# Residue replacements in a nanobody designed against a transposase

The starting design was a 119-residue nanobody modelled against a largely helical face of a transposase from Pseudomonadota. The target sequence may represent just one domain of that protein.

Target: RVHPSDALRSIPGIGATLAPLLIGVLGYAKRFRNKDHIRGFCGMFPTRSSSGGIEKPGQRLTKSGSDRVKRALYIAADVARKIDPDLAAVYWRLMVNKGHHHKQAICAVATRLINRIYRVLKTGEPYVLRDQEGNSISVQEGKRIVAAQFKVPLEVRQSRRNQPMPEPA

Starting design: QLQLVESGGGLVQPGGSLRLSCEASGFTSDEYVDYWYRQAPGKQRELVAFINSISQIIYADSVKGRFTISRDNAKNTVYLQMNSLRPEDTAIYYCAKSLVLGRYIRTYWGKGTPVTVSS

Residues are numbered sequentially along each chain, not by an antibody scheme. All structures and outcomes here were computed, and none was measured in an experiment.

The binder used all three of its complementarity-determining regions (CDRs). In CDR1, Glu31 formed salt bridges with target Arg93 and Lys98, while Val33 rested against target Trp92, Val96 and Asn97. In CDR2, Asn52 and Ser53 hydrogen-bonded to the end of that same helix, and Phe50, Gln56 and Ile58 reached a second helix carrying target Glu155, Val156 and Arg160. In CDR3, Arg103 paired with target Asp86, Tyr104 met the loop at target Gln132, and Ile105 covered a hydrophobic patch of target Ala89, Trp92 and Phe150.

Each variant was made from the best design so far and compared with it.

## Gln56Asn

Gln56Asn, in CDR2, was predicted to be deleterious. The glutamine had hydrogen-bonded to target Arg160. Asparagine offers the same amide on a side chain one carbon shorter, so it may have fallen short, but the modelled complex was too uncertain to show this. Gln56 was kept.

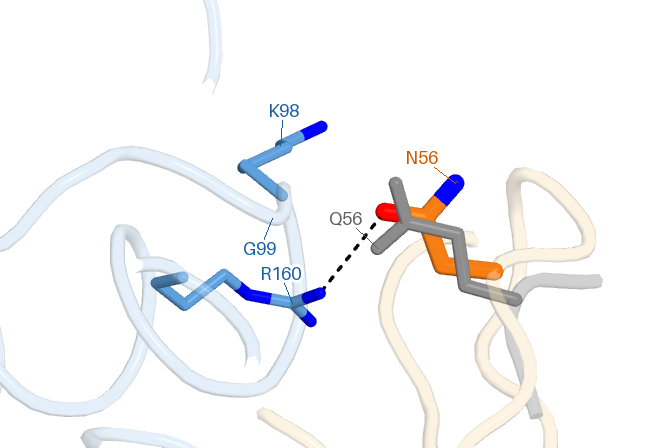
Gln56Asn near target Lys98, Gly99 and Arg160, with the old side chain in gray, the new one in orange and target residues in blue. Here and below, any dashes link polar atoms that lie close in one sampled model; the description keeps to bonds found in a majority of the models.

## Val33Gln and Asn52Gln

Together, Val33Gln in CDR1 and Asn52Gln in CDR2 were predicted to be strongly deleterious. Val33 had supplied a compact nonpolar surface beside target Trp92 and Val96, and Asn52 had bonded to the Val96 backbone. The variant could not be placed reliably and was dropped. Longer polar side chains may have crowded the helix, though either replacement could have been responsible.

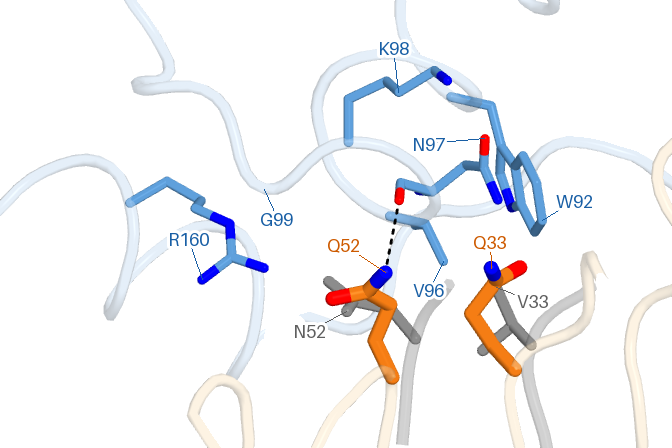
Val33Gln and Asn52Gln beside target Trp92, Val96 and Asn97.

## Glu31Lys and Val33Ile

The CDR1 pair Glu31Lys and Val33Ile had a deleterious predicted effect. Lysine put a positive charge where glutamate had paired with target Arg93 and Lys98, and isoleucine added bulk near target Trp92. Charge repulsion was a plausible cause, but there was no trustworthy structure and the two effects could not be separated. Neither replacement was retained.

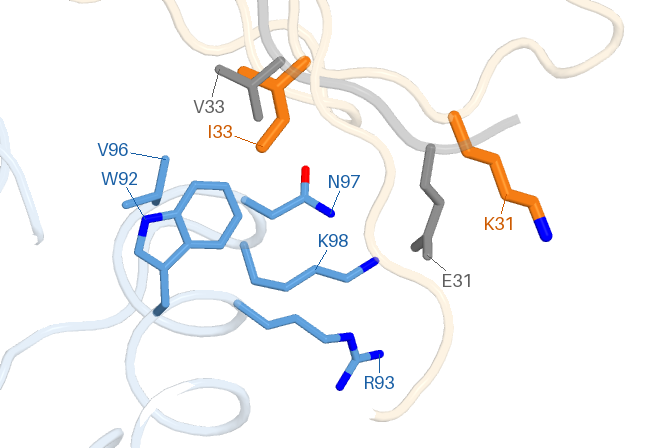
Glu31Lys and Val33Ile with target Trp92, Arg93, Val96 and Lys98.

## Phe50Leu

Phe50Leu, in CDR2, was predicted to be beneficial and gave the best design so far. The phenylalanine had leaned on target Val156, which the smaller leucine only grazed. Meanwhile, binder Ser53 gained a hydrogen bond to target Lys98. Removing the ring may have let CDR2 settle more favorably, trading one residue's contact for a neighbor's.

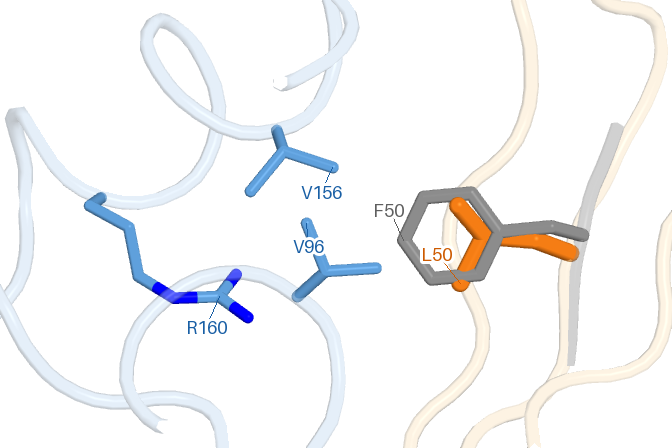
Phe50Leu among target Val96, Val156 and Arg160.

## Asn52Thr and Ile54Gln

Combining Asn52Thr and Ile54Gln in CDR2 was predicted to be deleterious, and both were discarded. Asn52 had been bonding to the backbone of target Val96 and Asn97, and Ile54 had lain against target Lys98. The new side chains made only glancing contact. Between them, binder Ser53 lost its backbone-mediated bonds with target Asn97 and its bond to Lys98, suggesting that this turn worked as a unit.

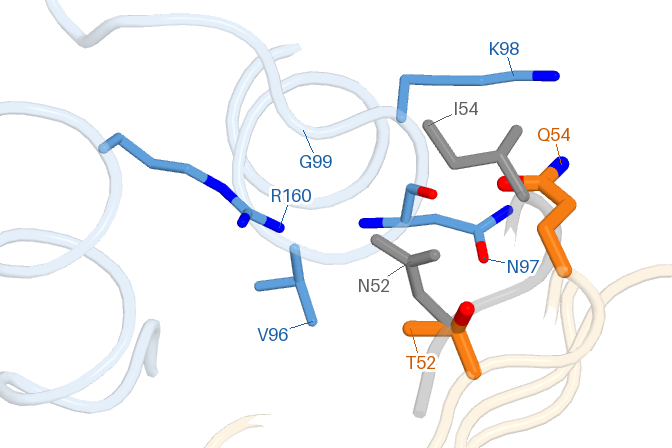
Asn52Thr and Ile54Gln facing target Val96, Asn97 and Lys98.

## Ser53Ile

The prediction for Ser53Ile was deleterious. This CDR2 serine had hydrogen-bonded to target Asn97 and Lys98. Isoleucine, which has no hydroxyl, merely rested against Asn97, and binder Glu31 also lost its salt bridge to Lys98. A small polar residue seemed better suited to the end of the helix, and serine stayed.

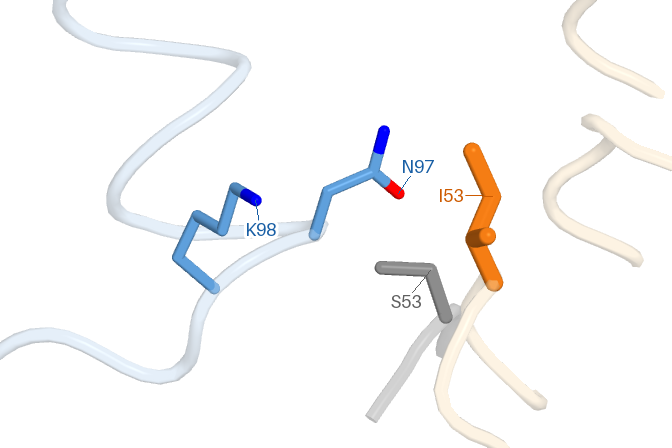
Ser53Ile next to target Asn97 and Lys98.

## Leu50Phe and Tyr104Arg

Leu50Phe in CDR2 with Tyr104Arg in CDR3 was predicted to be deleterious. Phe50 regained its contact with target Val156. Arg104 preserved the bond to the target Gln132 backbone and added a salt bridge to Glu133, but lost the tyrosine's close fit against Gln132. Undoing the earlier Phe50Leu gain could explain the result, so arginine itself was not shown to be harmful. Leu50 and Tyr104 remained.

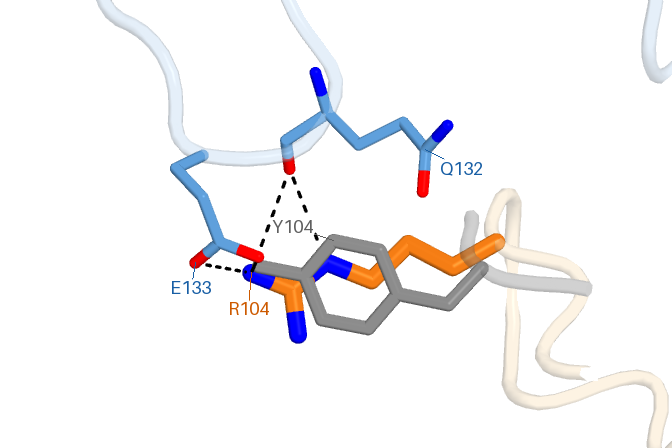
Tyr104Arg alongside target Gln132 and Glu133.

## Ile58Trp and Tyr104Ile

A strongly deleterious effect was predicted for Ile58Trp in CDR2 with Tyr104Ile in CDR3. Ile58 had fitted against target Glu155, Val156 and Ser159, and Tyr104 against target Gln132. No dependable arrangement emerged for the variant, which was set aside. Tryptophan may have been too bulky for the helix surface, although losing the tyrosine ring could also have mattered.

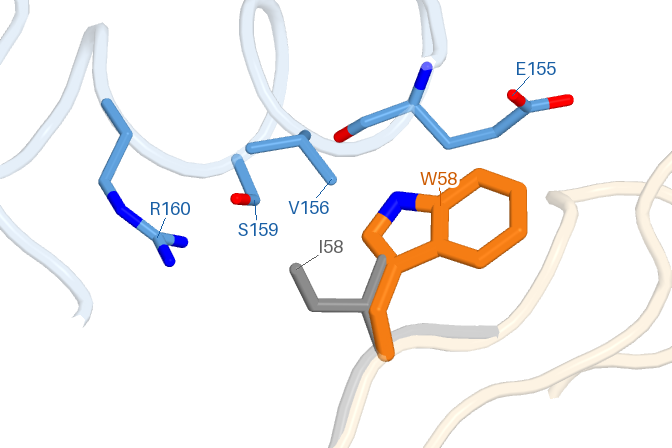
Ile58Trp, with the variant laid onto the earlier design's pose, near target Glu155, Val156, Ser159 and Arg160.

## Glu31Tyr

On its own, Glu31Tyr in CDR1 was predicted to be deleterious. The salt bridges to target Arg93 and Lys98 vanished, and the tyrosine only brushed target Asn97. Like the earlier lysine variant, this pointed to a preference for negative charge opposite the basic patch. Glutamate was retained.

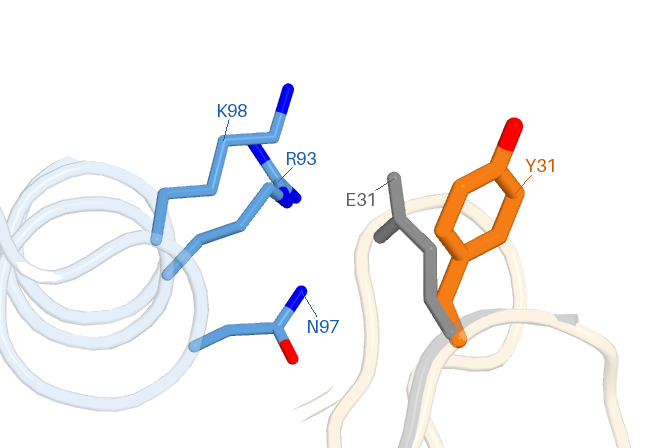
Glu31Tyr opposite target Arg93, Asn97 and Lys98.

## Ile58Val

Ile58Val, in CDR2, was predicted to be neutral. One carbon smaller, valine still met target Glu155 and Ser159 but gave up the contact with Val156. Elsewhere, the backbone of binder Gly102 gained a hydrogen bond to target Arg93. The position apparently tolerated modest trimming, but with no clear advantage, Ile58 stayed.

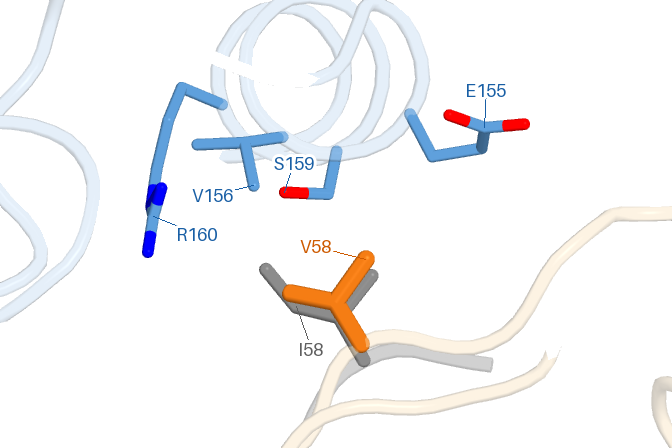
Ile58Val beside target Glu155, Val156 and Ser159.

## Asn52Tyr

The single CDR2 replacement Asn52Tyr was predicted to be strongly deleterious and was not kept. Asparagine had bonded to the backbone of target Val96 and Asn97, whereas with tyrosine the binder's placement became uncertain. Backbone hydrogen bonds demand a close, well-aligned approach, which a large ring probably prevented.

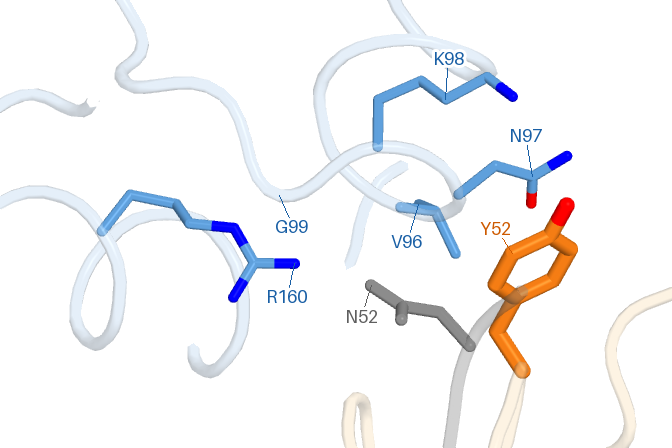
Asn52Tyr with target Val96, Asn97, Lys98 and Gly99.

## Ser98Ala and Ile105Leu

Ser98Ala and Ile105Leu, both in CDR3, were predicted to be beneficial and were carried forward alongside Leu50. Binder Ala98 sat against target Trp92, as serine had. Leu105 kept isoleucine's contacts with target Trp92 and Phe150 but not Ala89.

Further away, binder Glu31 lost its salt bridge to target Arg93 while its backbone gained a bond to target Asn97, and binder Arg103 gained one to the target Gln132 backbone. Removing a hydroxyl beside an aromatic ring and reshaping a nearby side chain may have improved the fit, but neither replacement could be credited alone.

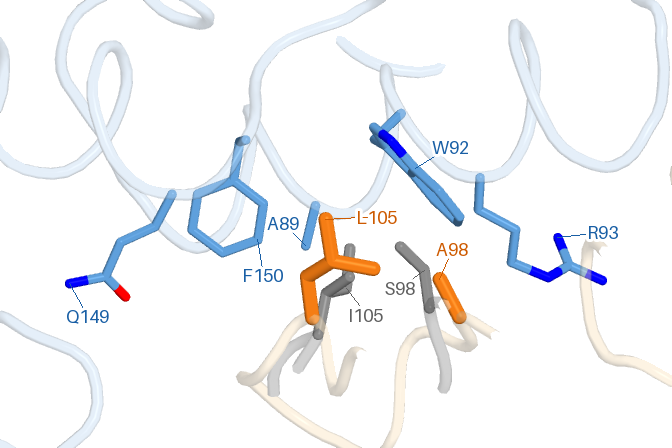
Ser98Ala and Ile105Leu around target Ala89, Trp92 and Phe150.

## Val33Phe and Ser53Tyr

For Val33Phe in CDR1 with Ser53Tyr in CDR2, the prediction was strongly deleterious. Both original residues were small and lay close to target Asn97, with valine also meeting Trp92 and Val96 and serine bonding to Lys98. There was probably too little room for aromatic rings, though no reliable complex was available to confirm it. The pair was rejected.

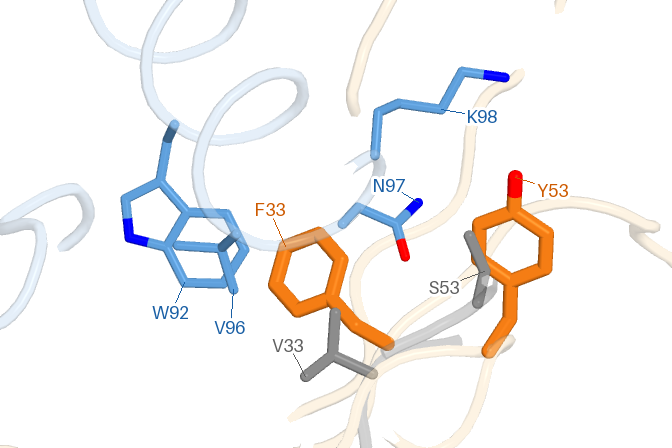
Val33Phe and Ser53Tyr near target Trp92, Val96, Asn97 and Lys98.

## Leu50Ile and Tyr59Trp

The CDR2 replacements Leu50Ile and Tyr59Trp were predicted to be neutral together and were not adopted. Leu50 had skimmed target Val96 and Val156, and Ile50 was similarly loose against target Pro153 and Val156. Either ring at binder position 59 scarcely reached target Glu155. Conservative changes at such marginal contacts plausibly had little to alter.

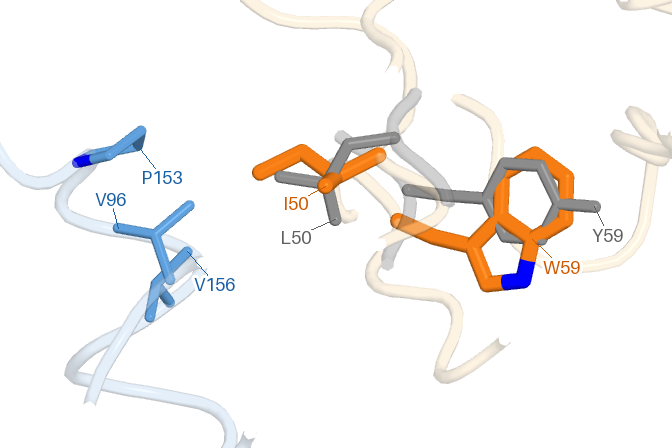
Leu50Ile and Tyr59Trp with target Val96, Pro153 and Val156.

## Val33Asn

Val33Asn, in CDR1, was predicted to be strongly deleterious. Valine had nestled against target Trp92, Val96 and Asn97, and without it the complex could not be modelled with confidence. Asparagine is similar in size, so polarity or the loss of valine's branched shape was a likelier cause than bulk. Val33 was preserved.

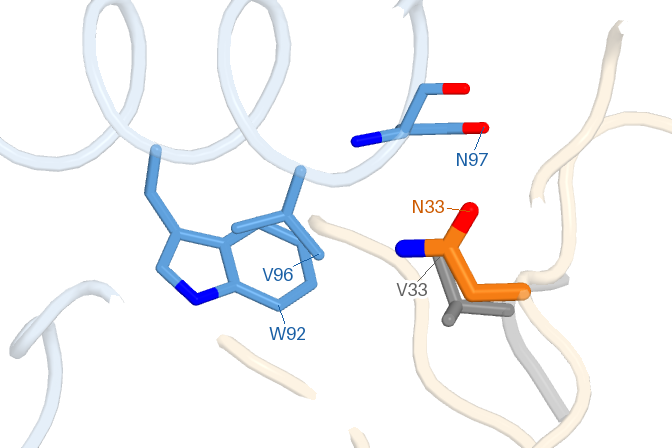
Val33Asn facing target Trp92, Val96 and Asn97.

## Tyr35Phe and Val100Ile

Pairing Tyr35Phe in CDR1 with Val100Ile in CDR3 was predicted to be beneficial, and both were kept. Tyr35 had made only faint contact with target Trp92 and Val96, whereas phenylalanine, lacking the hydroxyl, settled against Val96. Ile100 retained valine's contacts with target Ala89 and Trp92 and extended to Arg93 and Phe150. Fuller nonpolar coverage probably helped, though each replacement's share was unknown.

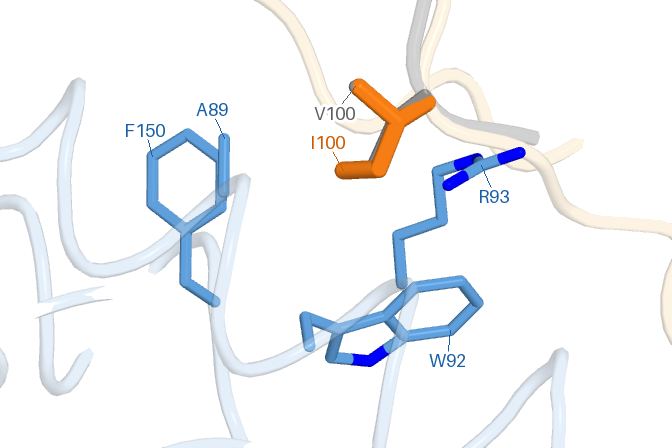
Val100Ile among target Ala89, Trp92, Arg93 and Phe150.

## The final design

The best design overall carried Tyr35Phe, Phe50Leu, Ser98Ala, Val100Ile and Ile105Leu. It was predicted to be far better than the start, and its interface was modelled with confidence.

Final design: QLQLVESGGGLVQPGGSLRLSCEASGFTSDEYVDFWYRQAPGKQRELVALINSISQIIYADSVKGRFTISRDNAKNTVYLQMNSLRPEDTAIYYCAKALILGRYLRTYWGKGTPVTVSS

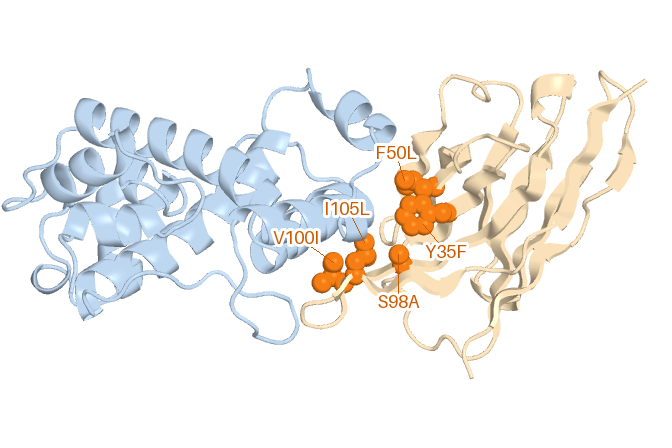
The whole final complex, with the target in pale blue, the binder in pale orange and side chains that differ from the start as orange spheres.

## What this target wants from a binder

The predictions favor closely fitted nonpolar side chains over target Ala89, Trp92, Val96 and Phe150. Binder Val33 appeared especially important, and Phe35, Ala98, Ile100 and Leu105, introduced in pairs, completed that surface.

Around target Val96 to Lys98, they favor small hydrogen-bonding residues, Asn52 and Ser53, with the acidic Glu31 opposite the lysine. They also prefer glutamine to the shorter asparagine at binder position 56, facing target Arg160. Medium-sized aliphatic residues suited binder positions 50 (leucine or isoleucine) and 58 (isoleucine or valine). Binder Arg103 paired with target Asp86 in both the starting and final designs, but its importance was never tested.

The predictions argue against a polar residue at binder position 33, added bulk at 52 or 53, and loss of the negative charge at 31. Large aromatic rings also look unfavorable at 50 and, on the weaker evidence of paired replacements, at 33 and 58.